Tuning a minibinder for an Acinetobacter Lrp/AsnC regulator

The target is an Lrp/AsnC family transcriptional regulator from Acinetobacter.

Target sequence: MQSKDLDAFDLKILKLVQNNSKISQEDIGKYVNLSTAAVNRRLKKLHDIGAIESYITVINPNFLSYTITIITTVKVINEQIELLENLRHKFANCKQVQQSYYVTGEWDFVLIILVKSMEEYTELADELFFKDKNISKFQSLIAMKKDKISLLTPIDI

Starting binder sequence: DKDDAKLYIYIEDGILTFILSFNGKEFIVVTPLDDERTLKLALELVINIIEHIKKNYGKDLEITIKFEIEEE

This is the structural model for those sequences.
């Protein structure tokens, strides 16, 4: 990977903050051998160039009763760009759709869907798939185990 | 001809597959038989979808069931 805008200090800072966004700038400085002020300037740079996109809190879905994860594959009828963009937008704006991918291969989309019950999924499938004239078929794969759910990007130092 | 629903049920190598064809679309659910939780969820989903189709699309659902088991 080419990191023309990132030096070794930037990579170390990114590794620390990705694992714990609440780490203090003073503690970052201790770990990477920079002053707190230098860490502050580098964090602002990383945000401004878009290397840091956002800060989120990862919540365990089971505590909110989202105990069912379904991987749904979708096949469309018509692959015209405007129609595909409409589907991409619809999936991206659905709160139960945690992740949406437009993919290569036999299927056109892969969705990661969180629901509280199969009644909720049924209503969602009606809205997203049965009512959409551009959907040919969809397959629901119920996750048996969620062994790794991570947004972490590998950082080699 | 009318847009009837067809439900195909396959068991192959310990995997149960439901294929529901309705109104030109296919809905597919796949579950291993040896995991009670996912089997119950898959069965609940298939039943819920059938009931949802009957209620919301105003059709008498004639289900043609074709059941196939492949022995090992």
């Amino acid at each position: 990977m080419q990191s023309k805008d990132l030096d070794a200090f930037d990579l170390k800072i990114l590794k620390l903050v990705q694992n714990n966004s609440k780490i203090s700038q003073e503690d970052i400085g201790k770990y990477v051998n920079l002053s707190t002020a230098a860490v502050n300037r580098r964090l602002k740079k990383l945000h401004d160039i878009g290397a840091i996109e956002s800060y989120i809190t990862v919540i365990n879905p089971n505590f909110l009763s989202y105990t069912i994860t379904i991987i749904t594959t979708v096949k469309v009828i018509n692959e015209q760009i405007e129609l595909l963009e409409n589907l991409r937008h619809k999936f991206a704006n659905c709160k139960q759709v945690q992740q949406s991918y437009y993919v290569t291969g036999e299927w056109d989309f892969v969705l990661i869907i969180l629901v509280k019950s199969m009644e909720e999924y049924t209503e969602l499938a009606d809205e997203l798939f049965f009512k959409d004239k551009n959907i040919s078929k969809f397959q629901s794969l119920i996750a048996m185990k969620k062994d790794k759910i991570s947004l972490l990007t590998p950082i080699d130092i | 001809d009318k847009d009837d629903a067809k439900l195909y049920i396959y068991i192959e190598d310990g995997i149960l597959t439901f294929i529901l064809s309705f109104n030109g679309k296919e809905f597919i659910v796949v579950t291993p038989l040896d995991d009670e939780r996912t089997l119950k969820l898959a069965l609940e989903l298939v039943i819920n979808i059938i009931e949802h189709i009957k209620k919301n699309y105003g059709k008498d659902l004639e289900i043609t069931i074709k059941f196939e088991i492949e022995e090992e």

Every structure and outcome here comes from computer prediction, and none is measured in an assay.

The first candidate changes A to G at position 42, a helix site where the binder's alanine just grazes the target's I142. Is it predicted to bind more strongly or more weakly than the starting design, our initial reference?

Result: Neither; it is about on par. Glycine grazes I142 too, so the lost methyl group probably contributes little. The reference stays.

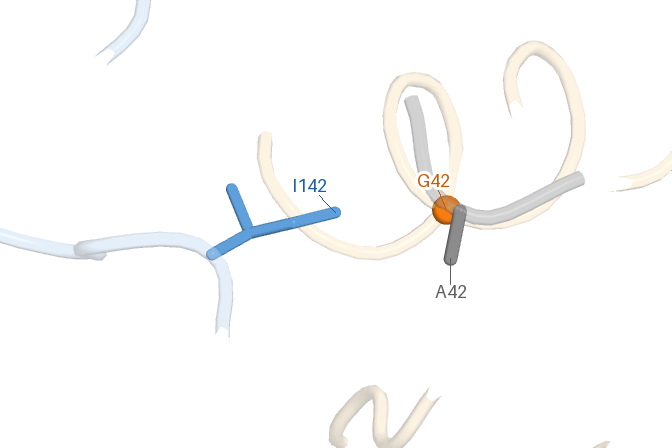
A to G at position 42 beside the target's I142, with the old side chain gray, the new one orange and target residues blue. Each close-up shows one of several predicted models, with close polar atoms joined by dashes; the discussion ignores those that don't recur across predictions.

Next come K to H at position 25 and T to F at position 38. The binder's K25 rests on the target's F130 and hydrogen bonds to the backbone of D132 and I135, while its T38 meets the target's M144. How does this pair look for predicted binding?

Result: Very poor; it deteriorates sharply, and both mutations are dropped. Histidine adds backbone hydrogen bonds and phenylalanine still reaches M144. However, the binder's P32 and D35 lose M144, and its R37 loses a hydrogen bond to the backbone of the target's T67. The bulky ring at 38 may push this region apart, though neither mutation is tested alone.

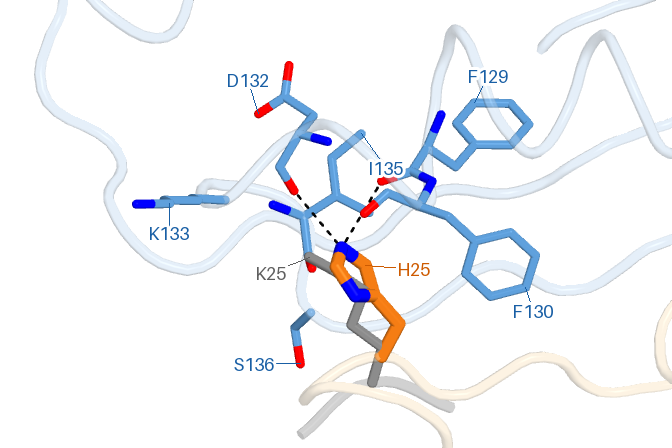
K to H at position 25, with the target's F129, F130, D132 and I135.

This candidate has D to N at position 3, D to K at position 4 and V to I at position 30. Neither aspartate has a lasting target contact, and the valine lies against the target's L141. Is the set deleterious to modelled binding?

Result: No, it is neutral. Positions 3 and 4 remain outside the interface, and isoleucine adds a contact with the target's Q139 to no evident benefit. The reference is unchanged.

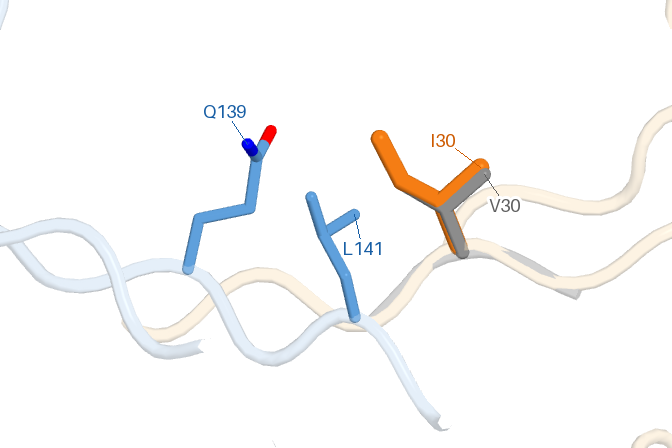
V to I at position 30, with the target's Q139 and L141.

V to I at position 30 now comes with P to Y at position 32 and I to S at position 53. The original residues touch the target's L141, M144 and F130, respectively. Is predicted binding improved?

Result: It appears not; nothing much changes, and the reference holds. Isoleucine again reaches Q139, tyrosine keeps M144, and serine lets go of F130. That last contact may be dispensable, unless the other mutations offset its loss.

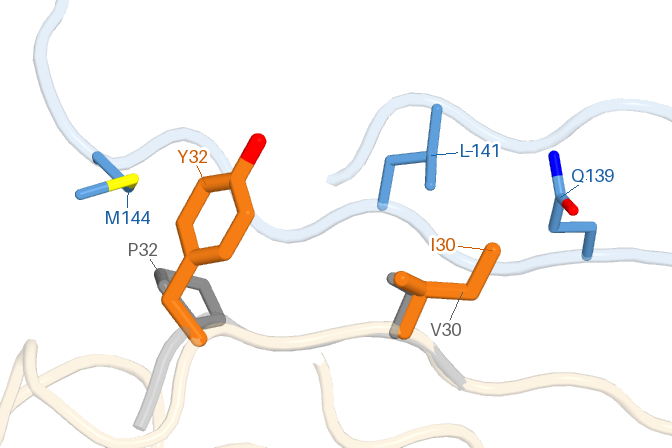
V to I at position 30 and P to Y at position 32, with the target's Q139, L141 and M144.

Now take F to Y at position 22, L to V at position 41 and H to R at position 52. The phenylalanine brushes the target's F130, the leucine sits against M118 and I142, and the histidine touches T122 and hydrogen bonds to D126. Is computed binding up, down or flat?

Result: Far down, so the set is discarded. Arginine forms salt bridges with the target's E123 and D126, but tyrosine has no stable contact and the shorter valine misses M118. The binder's R37 also loses its bond to the target's T67. Exposed salt bridges may be poor compensation for lost hydrophobic packing, although the blame cannot be assigned to one mutation.

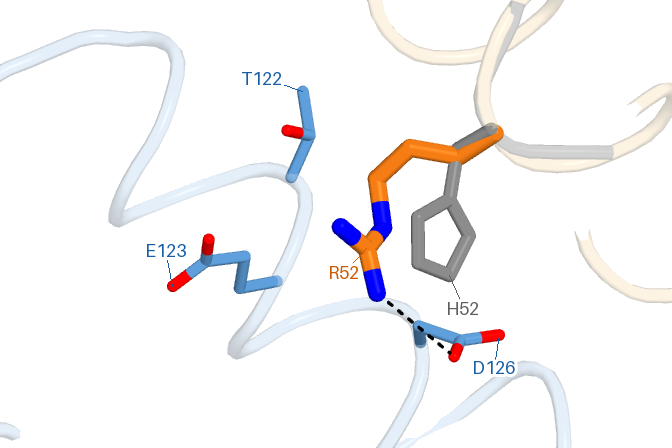
H to R at position 52, with the target's T122, E123 and D126.

The next mutation is L to Y at position 45, where the leucine nestles against the target's M118 and Y121. Does it make the design a weaker binder in the prediction?

Result: Yes, weaker, and leucine stays. Tyrosine keeps both contacts and adds the target's T122, but the binder's I49 loses T122 and F130, and its I53 also loses F130. The larger ring likely props the helix away from the target.

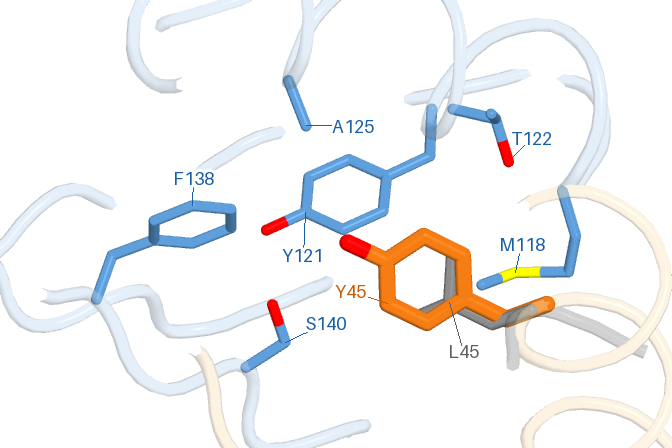
L to Y at position 45, with target residues including M118, Y121 and T122.

Consider F to A at position 27, on the binder's third strand, where the ring touches the target's F130 and F138. Is this variant expected to bind more strongly or more weakly than the reference?

Result: More strongly, and it becomes the new reference. Alanine retains only F138, and the binder's I49 loses the target's T122, so the contacts alone do not explain the gain. Perhaps a small side chain lets the strand settle more comfortably beside the target's aromatic rings.

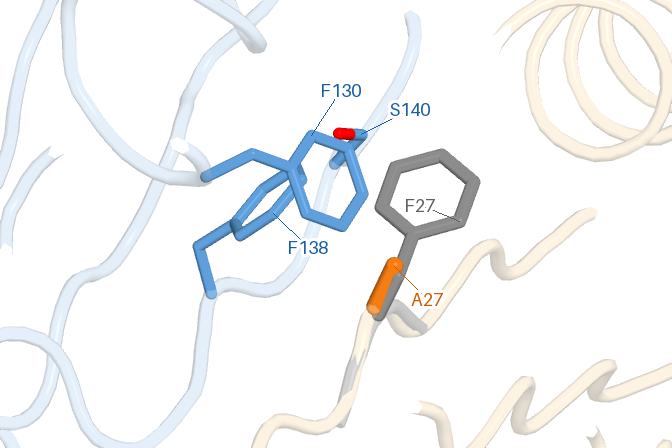
F to A at position 27, with the target's F130, F138 and S140.

The following candidate has F to W at position 22 and F to V at position 67. Neither phenylalanine holds a consistent target contact in the reference. How does predicted binding look?

Result: Unremarkable, with binding essentially unchanged. The larger tryptophan reaches the target's F130, while valine stays out of the interface. Either the new contact adds little here or the valine offsets it. Neither mutation is kept from this candidate.

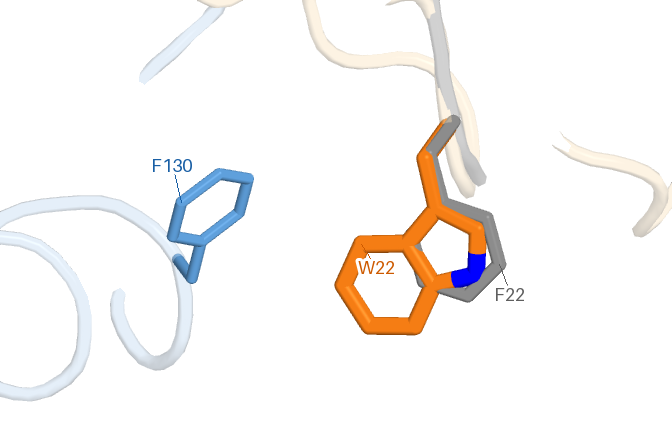
F to W at position 22, with the target's F130.

Y to D at position 8 alters a residue on the binder's first strand that has no regular contact with the target. Is it deleterious to computed binding?

Result: No, it is neutral, and the reference stands. Aspartate makes no contact either, which probably explains the tolerance. Elsewhere, the binder's T38 gains the target's I142 and its V30 loses L141.

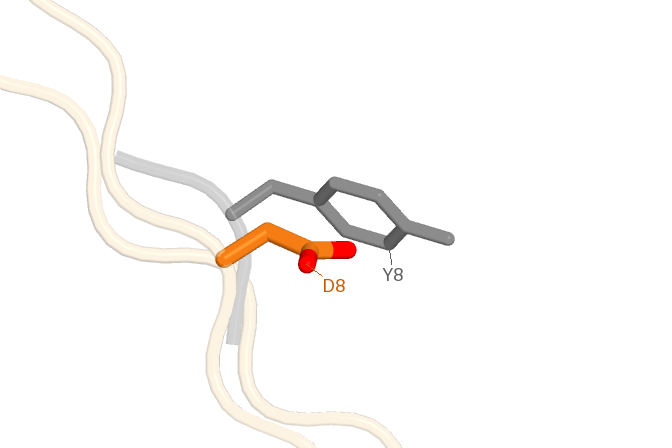
Y to D at position 8, with no target residue near enough to draw.

Here the mutations are I to F at position 28, E to H at position 44 and Y to W at position 57. The isoleucine pairs its backbone with the target's F138 and S140 and touches Q139. The glutamate lies on the target's M118, and the tyrosine skims D126 and F130. Does the model find this binder improved?

Result: It appears not; binding worsens, and all three are set aside. Phenylalanine keeps its predecessor's contacts and adds the target's K137, histidine keeps M118, and tryptophan hydrogen bonds to D126. These contacts offer no clear cause for the decline.

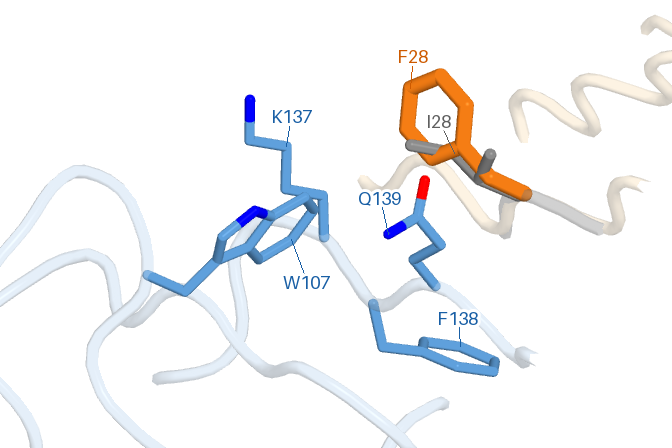
I to F at position 28, with the target's W107, K137, F138 and Q139.

T to A at position 31 trims a third-strand residue with no persistent target contact. Is predicted binding up, down or flat?

Result: Flat, so threonine remains. Alanine does not engage the target either, and although the binder's T38 picks up the target's I142, this side chain seems to matter little.

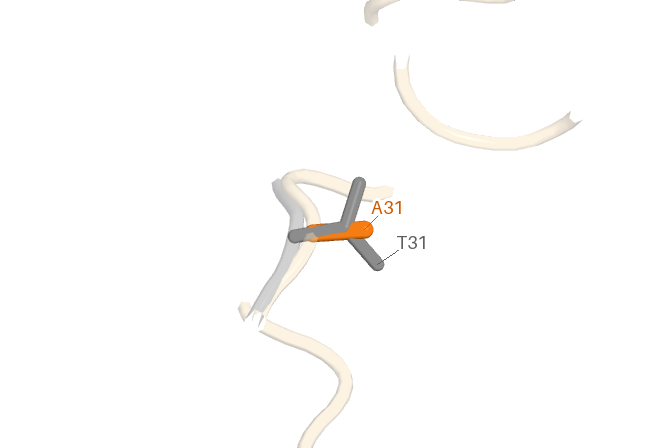
T to A at position 31, with no target residue within drawing range.

Next are K to W at position 25 and I to H at position 28. The lysine touches the target's F130 and bonds to the backbone of D132 and I135, while the isoleucine pairs with the target's strand and touches Q139. Is the resulting binder predicted to be weaker?

Result: Yes, much weaker, and the pair is dropped. Histidine preserves the contacts at 28, but tryptophan keeps only F130. Losing lysine's hydrogen bonds plausibly hurts, though the earlier candidate with histidine at 25 kept them and still fell. Position 28 could also contribute, since both candidates with a ring there decline.

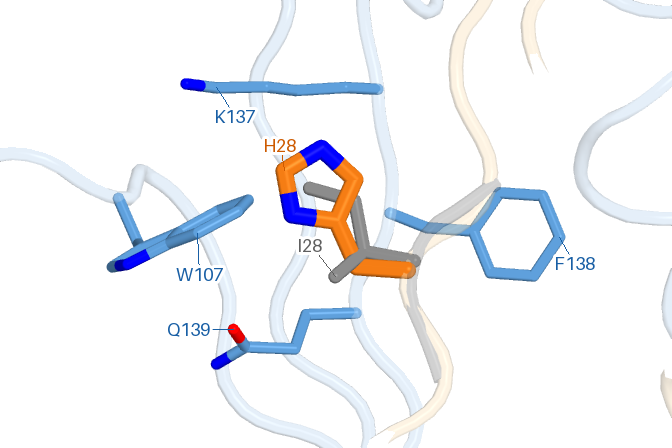
I to H at position 28, with the target's W107, K137, F138 and Q139.

This candidate combines P to A at position 32, I to M at position 49 and G to A at position 58. The proline touches the target's M144, the isoleucine touches F130, and the glycine sits in a loop with no lasting contact. Is modelled binding stronger or weaker?

Result: Stronger, and all three enter the reference. Methionine keeps F130, the alanine at 32 only brushes M144, and the one at 58 stays clear. The binder gains hydrogen bonds from K25 to the backbone of the target's F129 and from V30's backbone to that of S140, and its T38 reaches I142. Removing proline may ease strand pairing, or flexible methionine may seat the helix better; their effects are not separated.

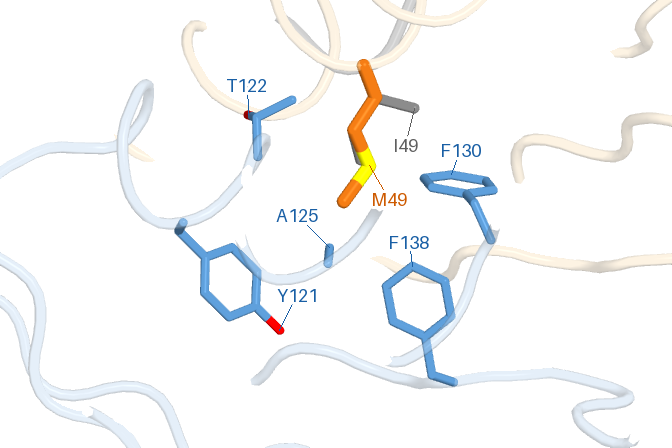
I to M at position 49, with target residues including Y121, F130 and F138.

Now come A to F at position 27 and D to I at position 35. The alanine meets the target's F138, and the aspartate, in a loop, meets M144. How does the pair look for expected binding?

Result: Very poor; it falls steeply, and the reference stays. Phenylalanine touches only F138, and isoleucine loses M144. The binder's helix gains some packing, but its K25, V30 and R37 lose hydrogen bonds to the target's F129, S140 and T67, respectively. This fits crowding at 27, though the loop mutation may share responsibility.

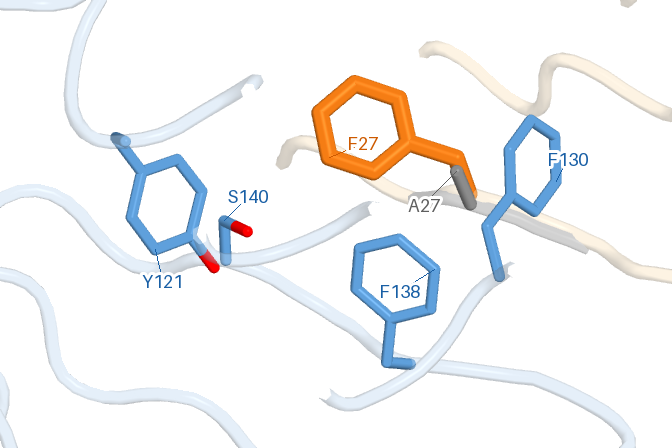
A to F at position 27, with the target's Y121, F130, F138 and S140.

The next pair is E to R at position 26 and N to L at position 48. The glutamate pairs its backbone with the target's S136 and F138 and lies against K137, while the asparagine touches T122. Is this deleterious to predicted binding?

Result: No, it is neutral, and neither is adopted. Arginine puts a positive charge near the target's K137 but preserves the backbone bonds, which may matter more. Leucine keeps T122 and adds the target's M118 and E119.

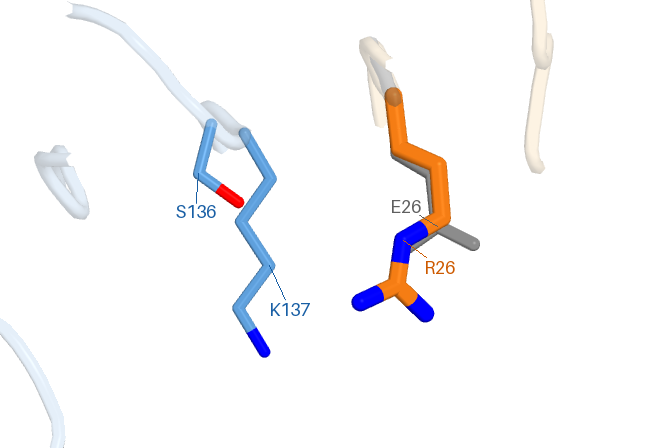
E to R at position 26, with the target's S136 and K137.

Another candidate pairs F to W at position 22 with K to H at position 66. Neither existing residue contacts the target consistently. Is computed binding improved?

Result: It appears so, and both join the reference. Tryptophan reaches the target's F130 and histidine makes no stable contact. The binder's K25 loses its bond to the target's F129, and its I53 loses F130. Tryptophan covering F130 is a plausible explanation, but the same contact appeared in a neutral candidate, so any benefit may depend on the accompanying mutations.

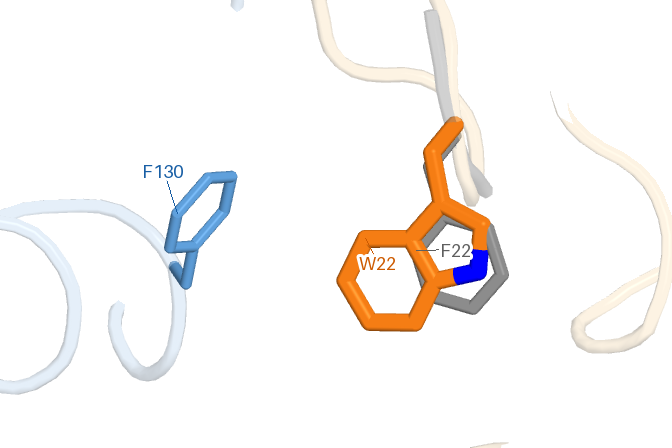
F to W at position 22, shown against the target's F130.

N to L at position 48 is now tried alone, replacing the asparagine that touches the target's T122. Is predicted binding up, down or flat?

Result: Flat, so asparagine stays. Leucine again adds the target's M118 and E119, but a greasy side chain may gain little on this partly polar surface.

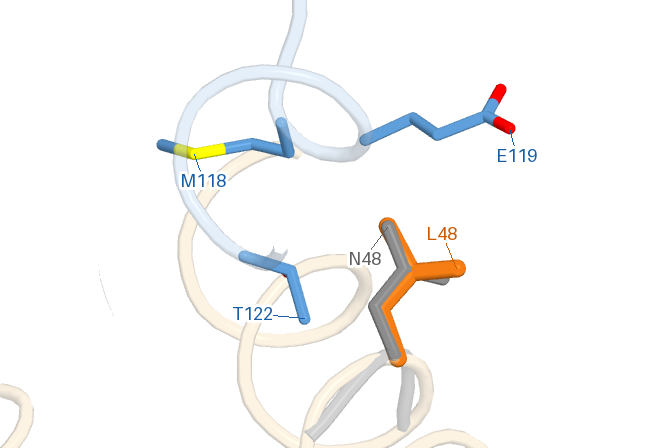
N to L at position 48, with the target's M118, E119 and T122.

The best design overall carries F to W at position 22, F to A at position 27, P to A at position 32, I to M at position 49, G to A at position 58 and K to H at position 66. It is predicted to bind far better than the start, with a confidently modelled interface.

Final binder sequence: DKDDAKLYIYIEDGILTFILSWNGKEAIVVTALDDERTLKLALELVINMIEHIKKNYAKDLEITIHFEIEEE

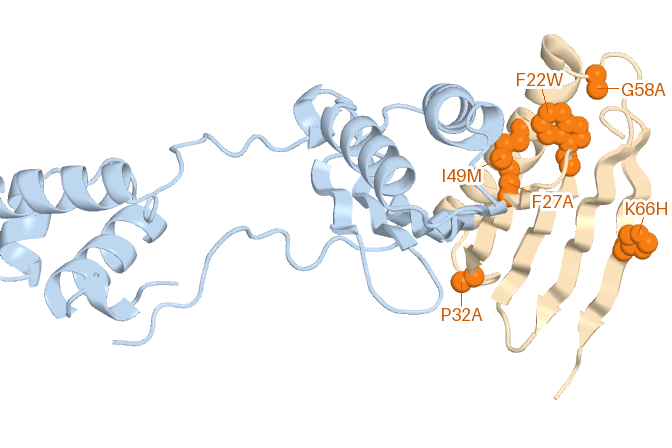
The final complex, with the target pale blue, the binder pale orange and side chains that differ from the start as orange spheres.

For this target, the predictions favor a binder strand whose backbone at positions 26, 28 and 30 pairs with the target's S136, F138 and S140. Position 27 does better small, as alanine, which is the only gain traced to a single mutation. The target's F130 suits nonpolar company, supplied by the binder's W22, A27, M49 and the stalk of K25, which also bonds to the target's backbone.

Along the binder's helix, the predictions favor leucines at 41 and 45 against the target's M118, I142 and Y121, and hydrogen bonding side chains at 52 and 57 facing D126. The binder's D35 and T38 beside the target's M144 are worth preserving, as is R37's bond to the target's T67, since every candidate that loses it falls sharply.

The predictions argue against large rings at binder positions 27 and 45 and, less certainly because those mutations come in groups, at 25, 28 and 38. Extra contacts from positions 30 and 48 bring no evident gain, suggesting that a comfortable fit matters more here than added bulk.